The target is ribonuclease VapC from Sphingobium.

Target sequence: MTFSLDANTIIALFKGNKQVWKNLERHSTLDCVVSSIVMHELYFGAFNSARVKENLDRIGALRFEVVDFARGDSRTAGEVRTNLARIGKPIGPLDTLIAGQALARGFTVITRNIREFSRVEGLSFENWED

Starting minibinder sequence: EDEDEDEDEDEEVSKKKKKIVEEVIKEYKKKAEENGLSEEDFEEMKKEAKEFAKEFIKKKVDDDDDDDEEILEFFHFVLALRMQQMKDEALQ

Structure prediction before any mutation:
Amino acid sequence: MTFSLDANTIIALFKGNKQVWKNLERHSTLDCVVSSIVMHELYFGAFNSARVKENLDRIGALRFEVVDFARGDSRTAGEVRTNLARIGKPIGPLDTLIAGQALARGFTVITRNIREFSRVEGLSFENWED
Amino acid sequence: EDEDEDEDEDEEVSKKKKKIVEEVIKEYKKKAEENGLSEEDFEEMKKEAKEFAKEFIKKKVDDDDDDDEEILEFFHFVLALRMQQMKDEALQ
């Protein structure tokens, strides 16, 4: 089982969140990946911060496998976007890409934003902060 | 080399930071032993964490406790993550 960590979960790891660390220990770091879309979110946060160098160092120390956003991910994300639009319950555009990749690859999304990701039919997700 | 002795104010701050870093390293050495990691495994994770500690120790932060706390938090993060990864790799 592969877990795709979202940006908020990774920030919680940086901050020593007790529950997220407990879940990481239980599920093995070898089964955790980070989408290149999430890496983009982390880099944006770093460059938009008061402590750019320090935050870039945090990102560089992650060492999780980074999964590039590929053509098959794009197809599935397009289907997710269309389905959510048709039911009038869109989610954030980057979250749509993350969800589409997770569905295409069979990942479980790790996020505290359960309300939005629960709108994606067939998606597995968990909140490691709880 | 004697360059560290030429910076009296930075030398005092650096000495305090080195002591804090040593306490964190001792804490994780104990944790690594408790998790069954070899001394060689601990030396590898310590080496990686010390690269970040060099910048923490060299940084002059006498007026910015938030920067020090965040850097120390990160030093803990690096040690904790590397320890868990090595443990997981050993279990395969």
């Amino acid at each position: 089982m592969t877990f795709s960590l979202d940006a908020n979960t990774i920030i919680a790891l940086f901050k020593g969140n007790k529950q997220v660390w407990k879940n990481l220990e239980r599920h093995s770091t070898l089964d955790c990946v980070v989408s290149s879309i999430v890496m983009h979110e982390l880099y944006f946060g770093a460059f938009n911060s008061a402590r750019v160098k320090e935050n870039l160092d945090r990102i560089g120390a992650l060492r999780f496998e980074v999964v590039d956003f590929a053509r098959g991910d794009s197809r599935t994300a397009g289907e997710v976007r269309t389905n959510l639009a048709r039911i009038g319950k869109p989610i954030g555009p980057l979250d749509t890409l993350i969800a589409g990749q997770a569905l295409a690859r069979g990942f479980t999304v790790i996020t505290r934003n359960i309300r939005e990701f629960s709108r994606v039919e067939g998606l597995s997700f968990e909140n490691w902060e709880d | 080399e004697d360059e560290d002795e030429d910076e009296d104010e930075d030398e005092e701050v650096s000495k305090k930071k080195k002591k804090i870093v040593e306490e964190v390293i001792k804490e994780y050495k104990k944790k690594a032993e408790e998790n069954g990691l070899s001394e060689e495994d601990f030396e590898e994770m310590k080496k990686e964490a010390k690269e970040f500690a060099k910048e923490f120790i060299k940084k002059k932060v006498d007026d910015d406790d938030d920067d020090d706390e965040e850097i120390l938090e990160f030093f803990h993060f690096v040690l904790a993550l590397r320890m868990q990864q090595m443990k997981d790799e050993a279990l395969q």

Every structure and outcome here is a computer prediction, and none has been measured in an experiment.

## Variant 1

Problem: The starting design is the first reference. Its F74, in the third helix, lies against target D57, R58 and A61. What does F74K do?

Solution: Predicted binding is far weaker, and the model cannot place the binder reliably. Lysine probably loses the ring's broad packing surface while bringing a positive charge near target R58.

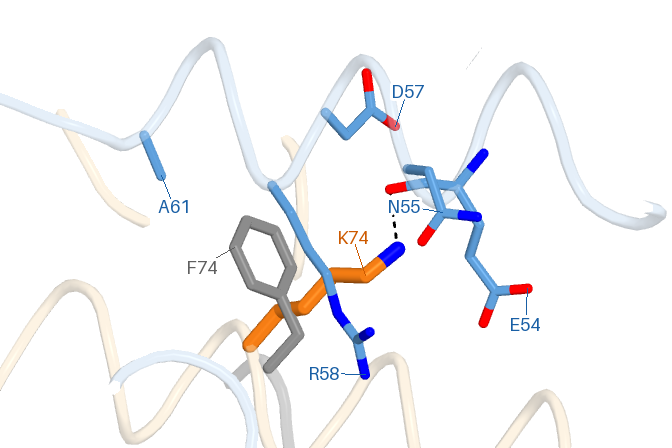
F74K near target D57, R58 and A61, with the old side chain gray, the new one orange and target residues blue. The close-ups each come from a single predicted structure, whose polar contacts are dashed; the text goes by what most predictions agree on, which may be fewer bonds.

## Variant 2

Problem: Binder K59, in the second helix, has no consistent contact with the target. Does K59L matter?

Solution: It comes out behind in the prediction, with no dependable pose. Contacts do not explain this, though leucine may be a poor match for the charged target residues nearby.

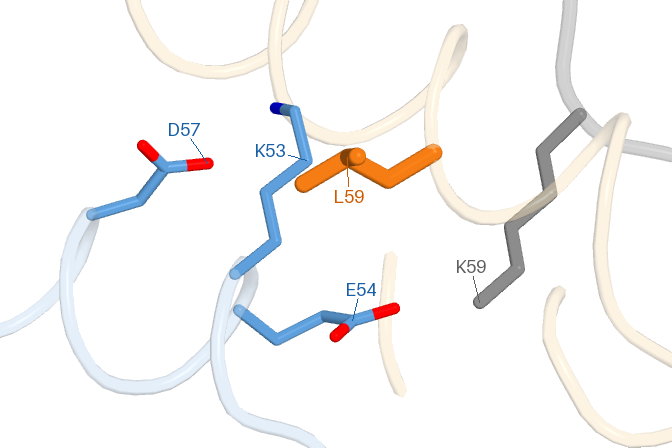
K59L, overlaid on the reference pose, near target K53, E54 and D57.

## Variant 3

Problem: Binder F77, in the third helix, rests on hydrophobic target residues L13, F14 and W21. How does F77W fare?

Solution: Computed binding drops sharply, and the binder's placement is uncertain. Tryptophan is also aromatic, but its double ring may be too large for this site.

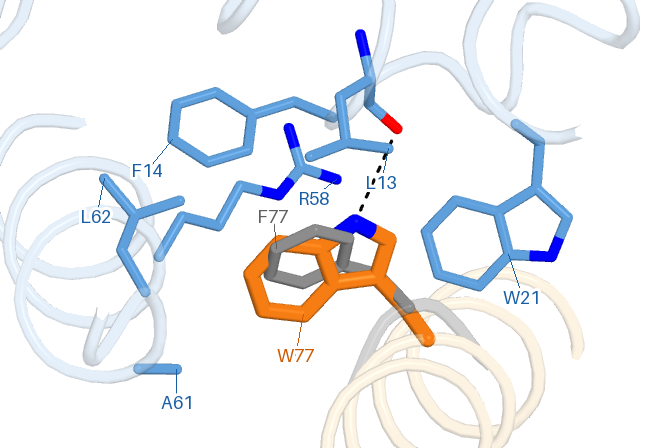
F77W near target L13, F14 and W21.

## Variant 4

Problem: Binder K29 has no regular target contact, R82 lies against the like-charged target R63, and Q85 touches target T29. What follows from K29R+R82Y+Q85N?

Solution: The predicted effect is strongly negative. With three changes and no reliable pose, the cause cannot be assigned.

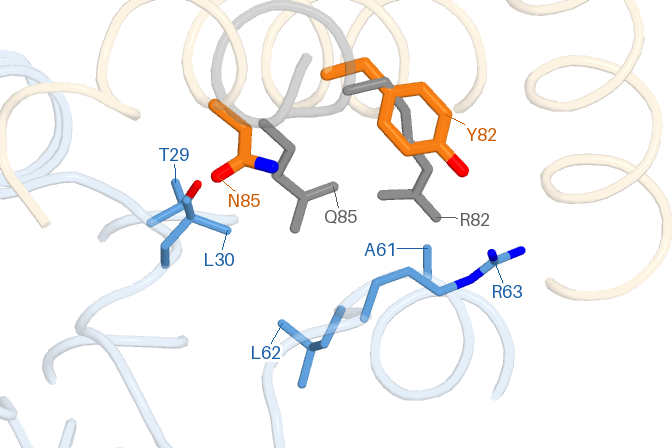
R82Y and Q85N, overlaid on the reference pose, near target T29 and R63.

## Variant 5

Problem: Binder E55 forms a salt bridge with target K53 and sits near target D57. Binder F74 covers target D57, R58 and A61, and A80 touches target W21. What about E55L+F74Y+A80I?

Solution: This variant is predicted to bind much more weakly, and no trustworthy pose emerges. Removing the salt bridge, adding a hydroxyl at 74 or crowding target W21 could each contribute.

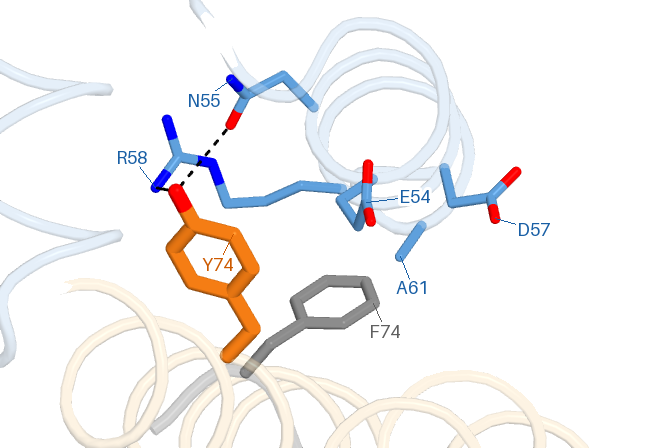
F74Y near target D57, R58 and A61.

## Variant 6

Problem: Binder D66 grazes target R51, E70 forms salt bridges with target R51 and R58, and F74 also lies on that R58. How does D66E+E70D+F74V compare?

Solution: It falls far behind in the prediction, again without a dependable pose. Losing the ring at 74 is a plausible cause, given variant 1, but is not isolated here.

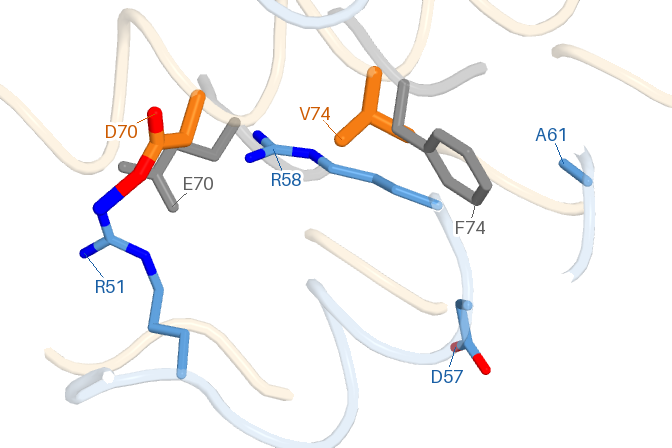
E70D and F74V near target R51, D57, R58 and A61.

## Variant 7

Problem: Binder K59 still has no lasting partner on the target. What does K59H do?

Solution: Computed binding goes up greatly, and this becomes the reference. H59 only brushes target K53, but binder F56 now meets target D57 and binder Q85 hydrogen-bonds to target R63. So light a contact hardly explains the gain. Perhaps histidine, polar yet mostly uncharged, lets the helix settle better than either lysine or leucine does.

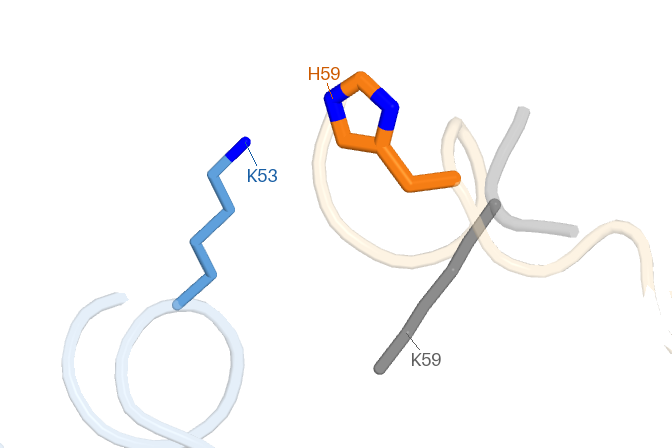
K59H near target K53, with the old binder overlaid on the new pose.

## Variant 8

Problem: Binder H76 makes no consistent contact, A80 touches target W21, and R82 lies against target R63. What is the effect of H76D+A80F+R82Y?

Solution: Predicted binding is much weaker. D76 meets target W21, F80 spreads over target L13, W21, L24 and E25, and Y82 hydrogen-bonds to target R63. However, binder D67 and E70 lose salt bridges to target R51 and R58, respectively. Those losses, or a carboxylate against a hydrophobic ring, may outweigh the added contacts.

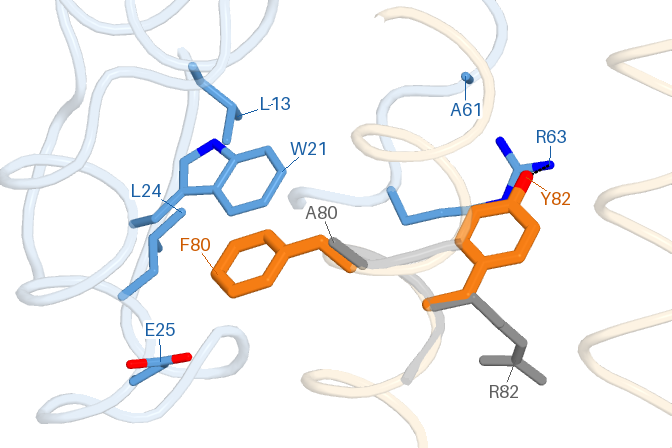
A80F and R82Y near target L13, W21, L24, E25, A61 and R63.

## Variant 9

Problem: Binder F52 rests on target G60 and A61, R82 on target R63, and Q84 on target E25 and T29. How does F52R+R82Y+Q84K fare?

Solution: It comes out ahead in the prediction, and all three changes join H59 in the reference. R52 hydrogen-bonds to the backbone of target G60, although it sits near positive target R63. Y82 hydrogen-bonds to that R63 and the target A61 backbone, while K84 bonds to the backbone of target E25 and H27. Binder H59 also gains a hydrogen bond to target D57. Satisfying exposed backbone groups plausibly helps, but no single change can take the credit.

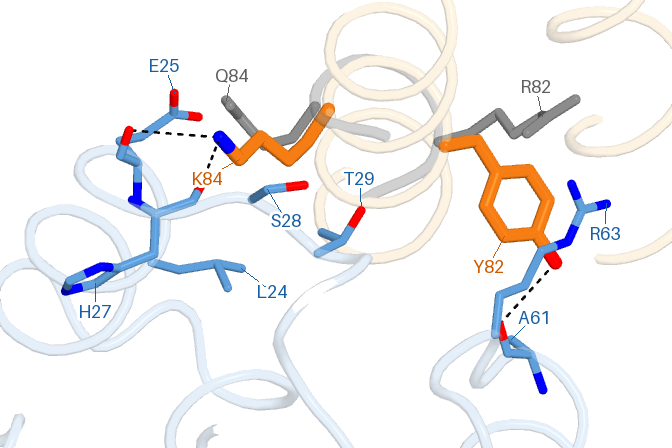
Q84K and R82Y near target L24, E25, H27, T29, A61 and R63.

## Variant 10

Problem: Binder D88, late in the third helix, touches target S28 and hydrogen-bonds to both the side chain and backbone of target T29. What does D88N do?

Solution: The predicted effect is negative and large. N88 keeps the side-chain bond but loses the backbone one, and binder K84 leaves target L24. Although similar in size, a neutral amide probably accepts hydrogen bonds here less well than a carboxylate.

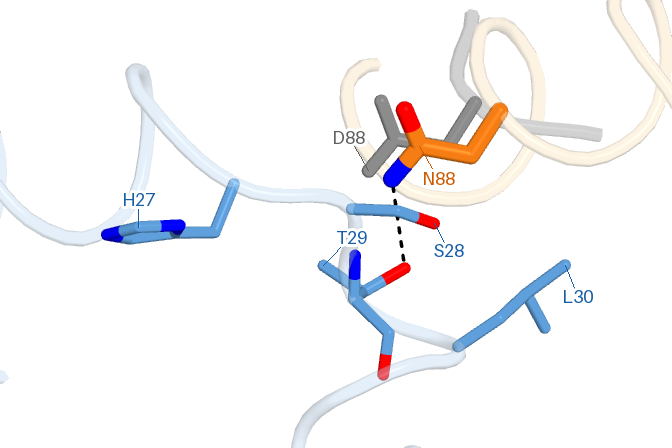
D88N near target H27, S28, T29 and L30.

## Variant 11

Problem: Binder E73 lies against target K15. Does E73Q make a difference?

Solution: Predicted binding is about the same, so the reference stays. Q73 still touches target K15, suggesting that this contact does not depend on charge.

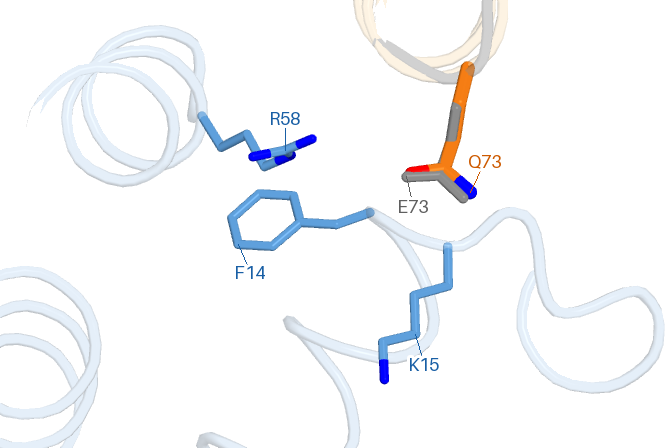
E73Q near target F14, K15 and R58.

## Variant 12

Problem: Binder E48 forms a salt bridge with target R63, F77 covers target L13, F14 and W21, and Y82 hydrogen-bonds to target A61 and R63. What follows from E48Y+F77V+Y82F?

Solution: Computed binding goes down steeply. Y48 only skims the target, V77 retains just target F14, and F82 touches target R63 without hydrogen bonds. Valine probably underfills the hydrophobic site, though the lost polar contacts may also count.

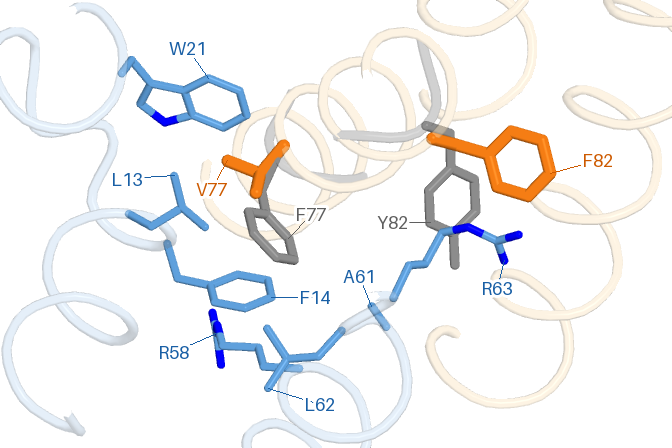
F77V and Y82F near target L13, F14, W21, A61 and R63.

## Variant 13

Problem: Binder R52 hydrogen-bonds to target G60, H59 to target D57, and Y82 to target A61 and R63. What happens with R52F+H59K+Y82R, which restores three starting residues?

Solution: The variant is predicted to bind more weakly. All three positions still touch the target, but those hydrogen bonds vanish and R82 again faces the like-charged target R63. K84 evidently cannot sustain the earlier gains alone.

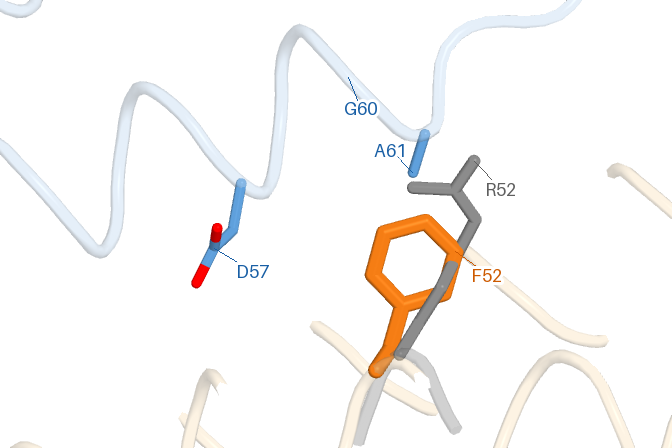
R52F near target D57, G60 and A61.

## Variant 14

Problem: Binder D62, in a loop, has no regular contact. Binder E70 forms a salt bridge with target R51, and A80 touches target W21. How does D62S+E70D+A80F compare?

Solution: It is roughly level in the prediction and is not kept. D70 loses the salt bridge. F80 reaches target L13, W21, L24 and E25, but binder F77 and L81 lose contact with that W21. The new ring may simply trade one set of contacts for another.

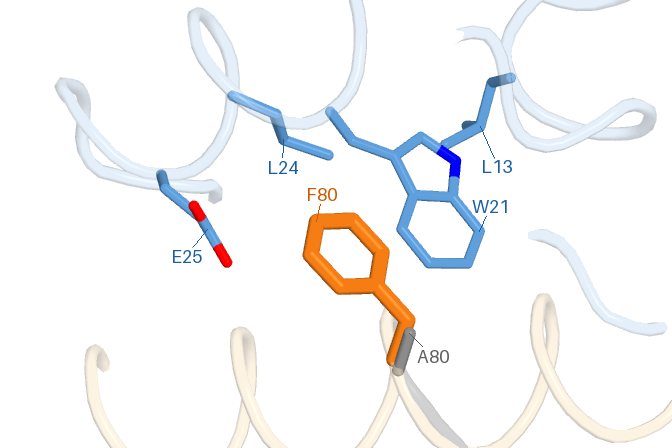
A80F near target L13, W21, L24 and E25.

## Variant 15

Problem: Binder D2, in the N-terminal tail, has no consistent target contact. What does D2W do?

Solution: Computed binding hardly moves, and the reference stands. W2 finds no partner either, presumably because it lies away from the interface.

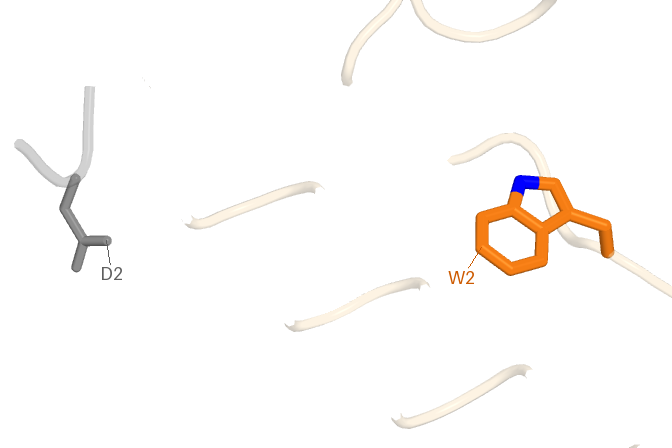
D2W, with the old binder overlaid on the new pose and no target residue close enough to draw.

## Variant 16

Problem: Binder V13 and E23, in the first helix, make no regular contacts, while E70 pairs with target R51. What about V13L+E23K+E70D?

Solution: The predicted effect is negligible, so nothing carries forward. L13 and K23 of the binder remain uninvolved, and D70 keeps the salt bridge. Binder Y82 loses its hydrogen bonds as L81 gains contact with target L62 and R63, suggesting that those bonds are not indispensable.

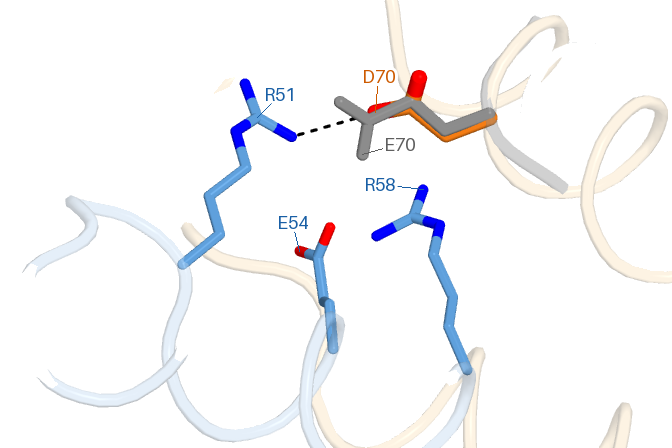
E70D near target R51, E54 and R58.

## Variant 17

Problem: Binder R52 hydrogen-bonds to the target G60 backbone, F74 lies on target D57 and R58, and Q85 touches target R63. How does R52Y+F74H+Q85W fare?

Solution: Predicted binding is weaker. Y52 preserves the backbone bond and W85 still meets target R63, but H74 retains only target R58, and binder H59 loses its bond to target D57. A smaller, more polar ring at 74 may be partly responsible.

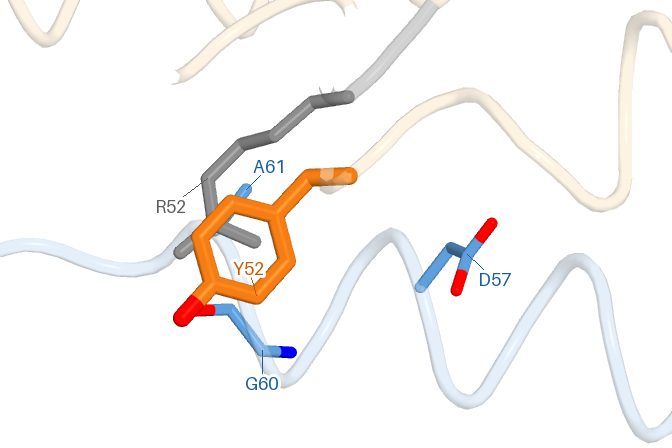
R52Y near target D57, G60 and A61.

## Variant 18

Problem: Binder E55 grazes target D57, Y82 hydrogen-bonds to target A61 and R63, and D88 to target T29. What is the effect of E55R+Y82F+D88E?

Solution: It comes out far behind in the prediction. R55 still only grazes target D57, F82 loses its hydrogen bonds, and E88 keeps both bonds to target T29. Binder K84 shifts a backbone bond from target E25 to L24. The longer acid may displace this end of the helix, but the contacts single out no cause.

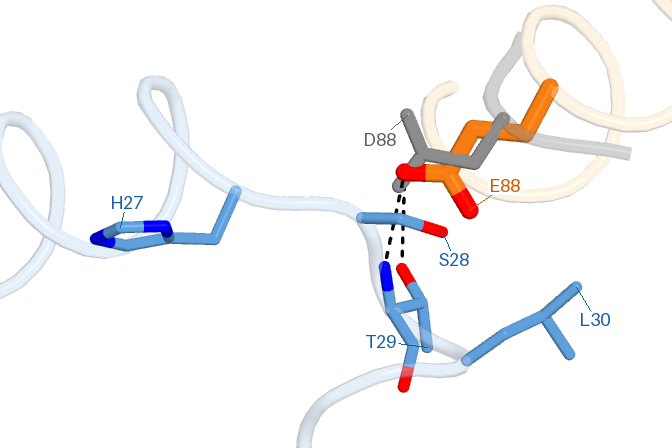
D88E near target H27, S28, T29 and L30.

## Variant 19

Problem: Binder A80 touches target W21. What does A80Q do?

Solution: Predicted binding is essentially unchanged, and the reference stays. Q80 also rests on target W21, so this position appears to have room to spare without rewarding extra size.

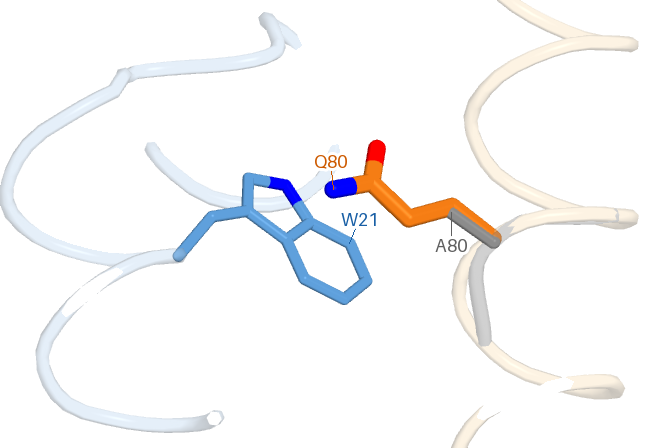
A80Q beside target W21.

## What the predictions favor

The best design is variant 9, which carries F52R+K59H+R82Y+Q84K. It is predicted to bind far more tightly than the start, with a confidently modelled interface.

Final sequence: EDEDEDEDEDEEVSKKKKKIVEEVIKEYKKKAEENGLSEEDFEEMKKEAKERAKEFIKHKVDDDDDDDEEILEFFHFVLALYMKQMKDEALQ

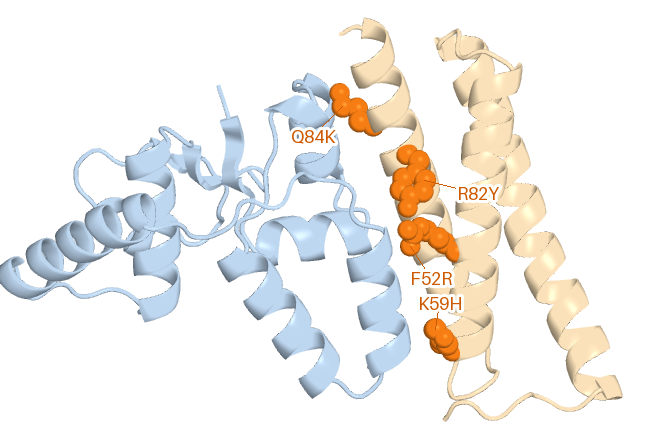
The final complex, with the target pale blue, the binder pale orange and side chains that differ from the start as orange spheres.

The predictions favor phenylalanine at two positions in the binder's third helix. F77 sits on target L13, F14 and W21, with binder L81 beside it, and F74 lies across target D57 and R58. Every variant replacing either ring has weaker predicted binding, although only F77W and F74K are tested alone. Farther along, aspartate is favored at 88, where it bonds to the side chain and backbone of target T29.

In the second helix, histidine at 59, facing target K53, E54 and D57, is preferred to lysine or leucine. Binder R52, Y82 and K84 are favored as a group, offering hydrogen-bond donors to the target backbone at G60, A61, E25 and H27. Acidic binder residues 48, 67 and 70 pair with target R63 and R51, though their individual value is not established.

Binder positions 2, 73 and 80 tolerate the single changes tried without predicted gain. The predictions argue against resizing the ring at 77, putting a positive charge at 74 or neutralizing 88, and they give no reward for bulk that merely adds contacts.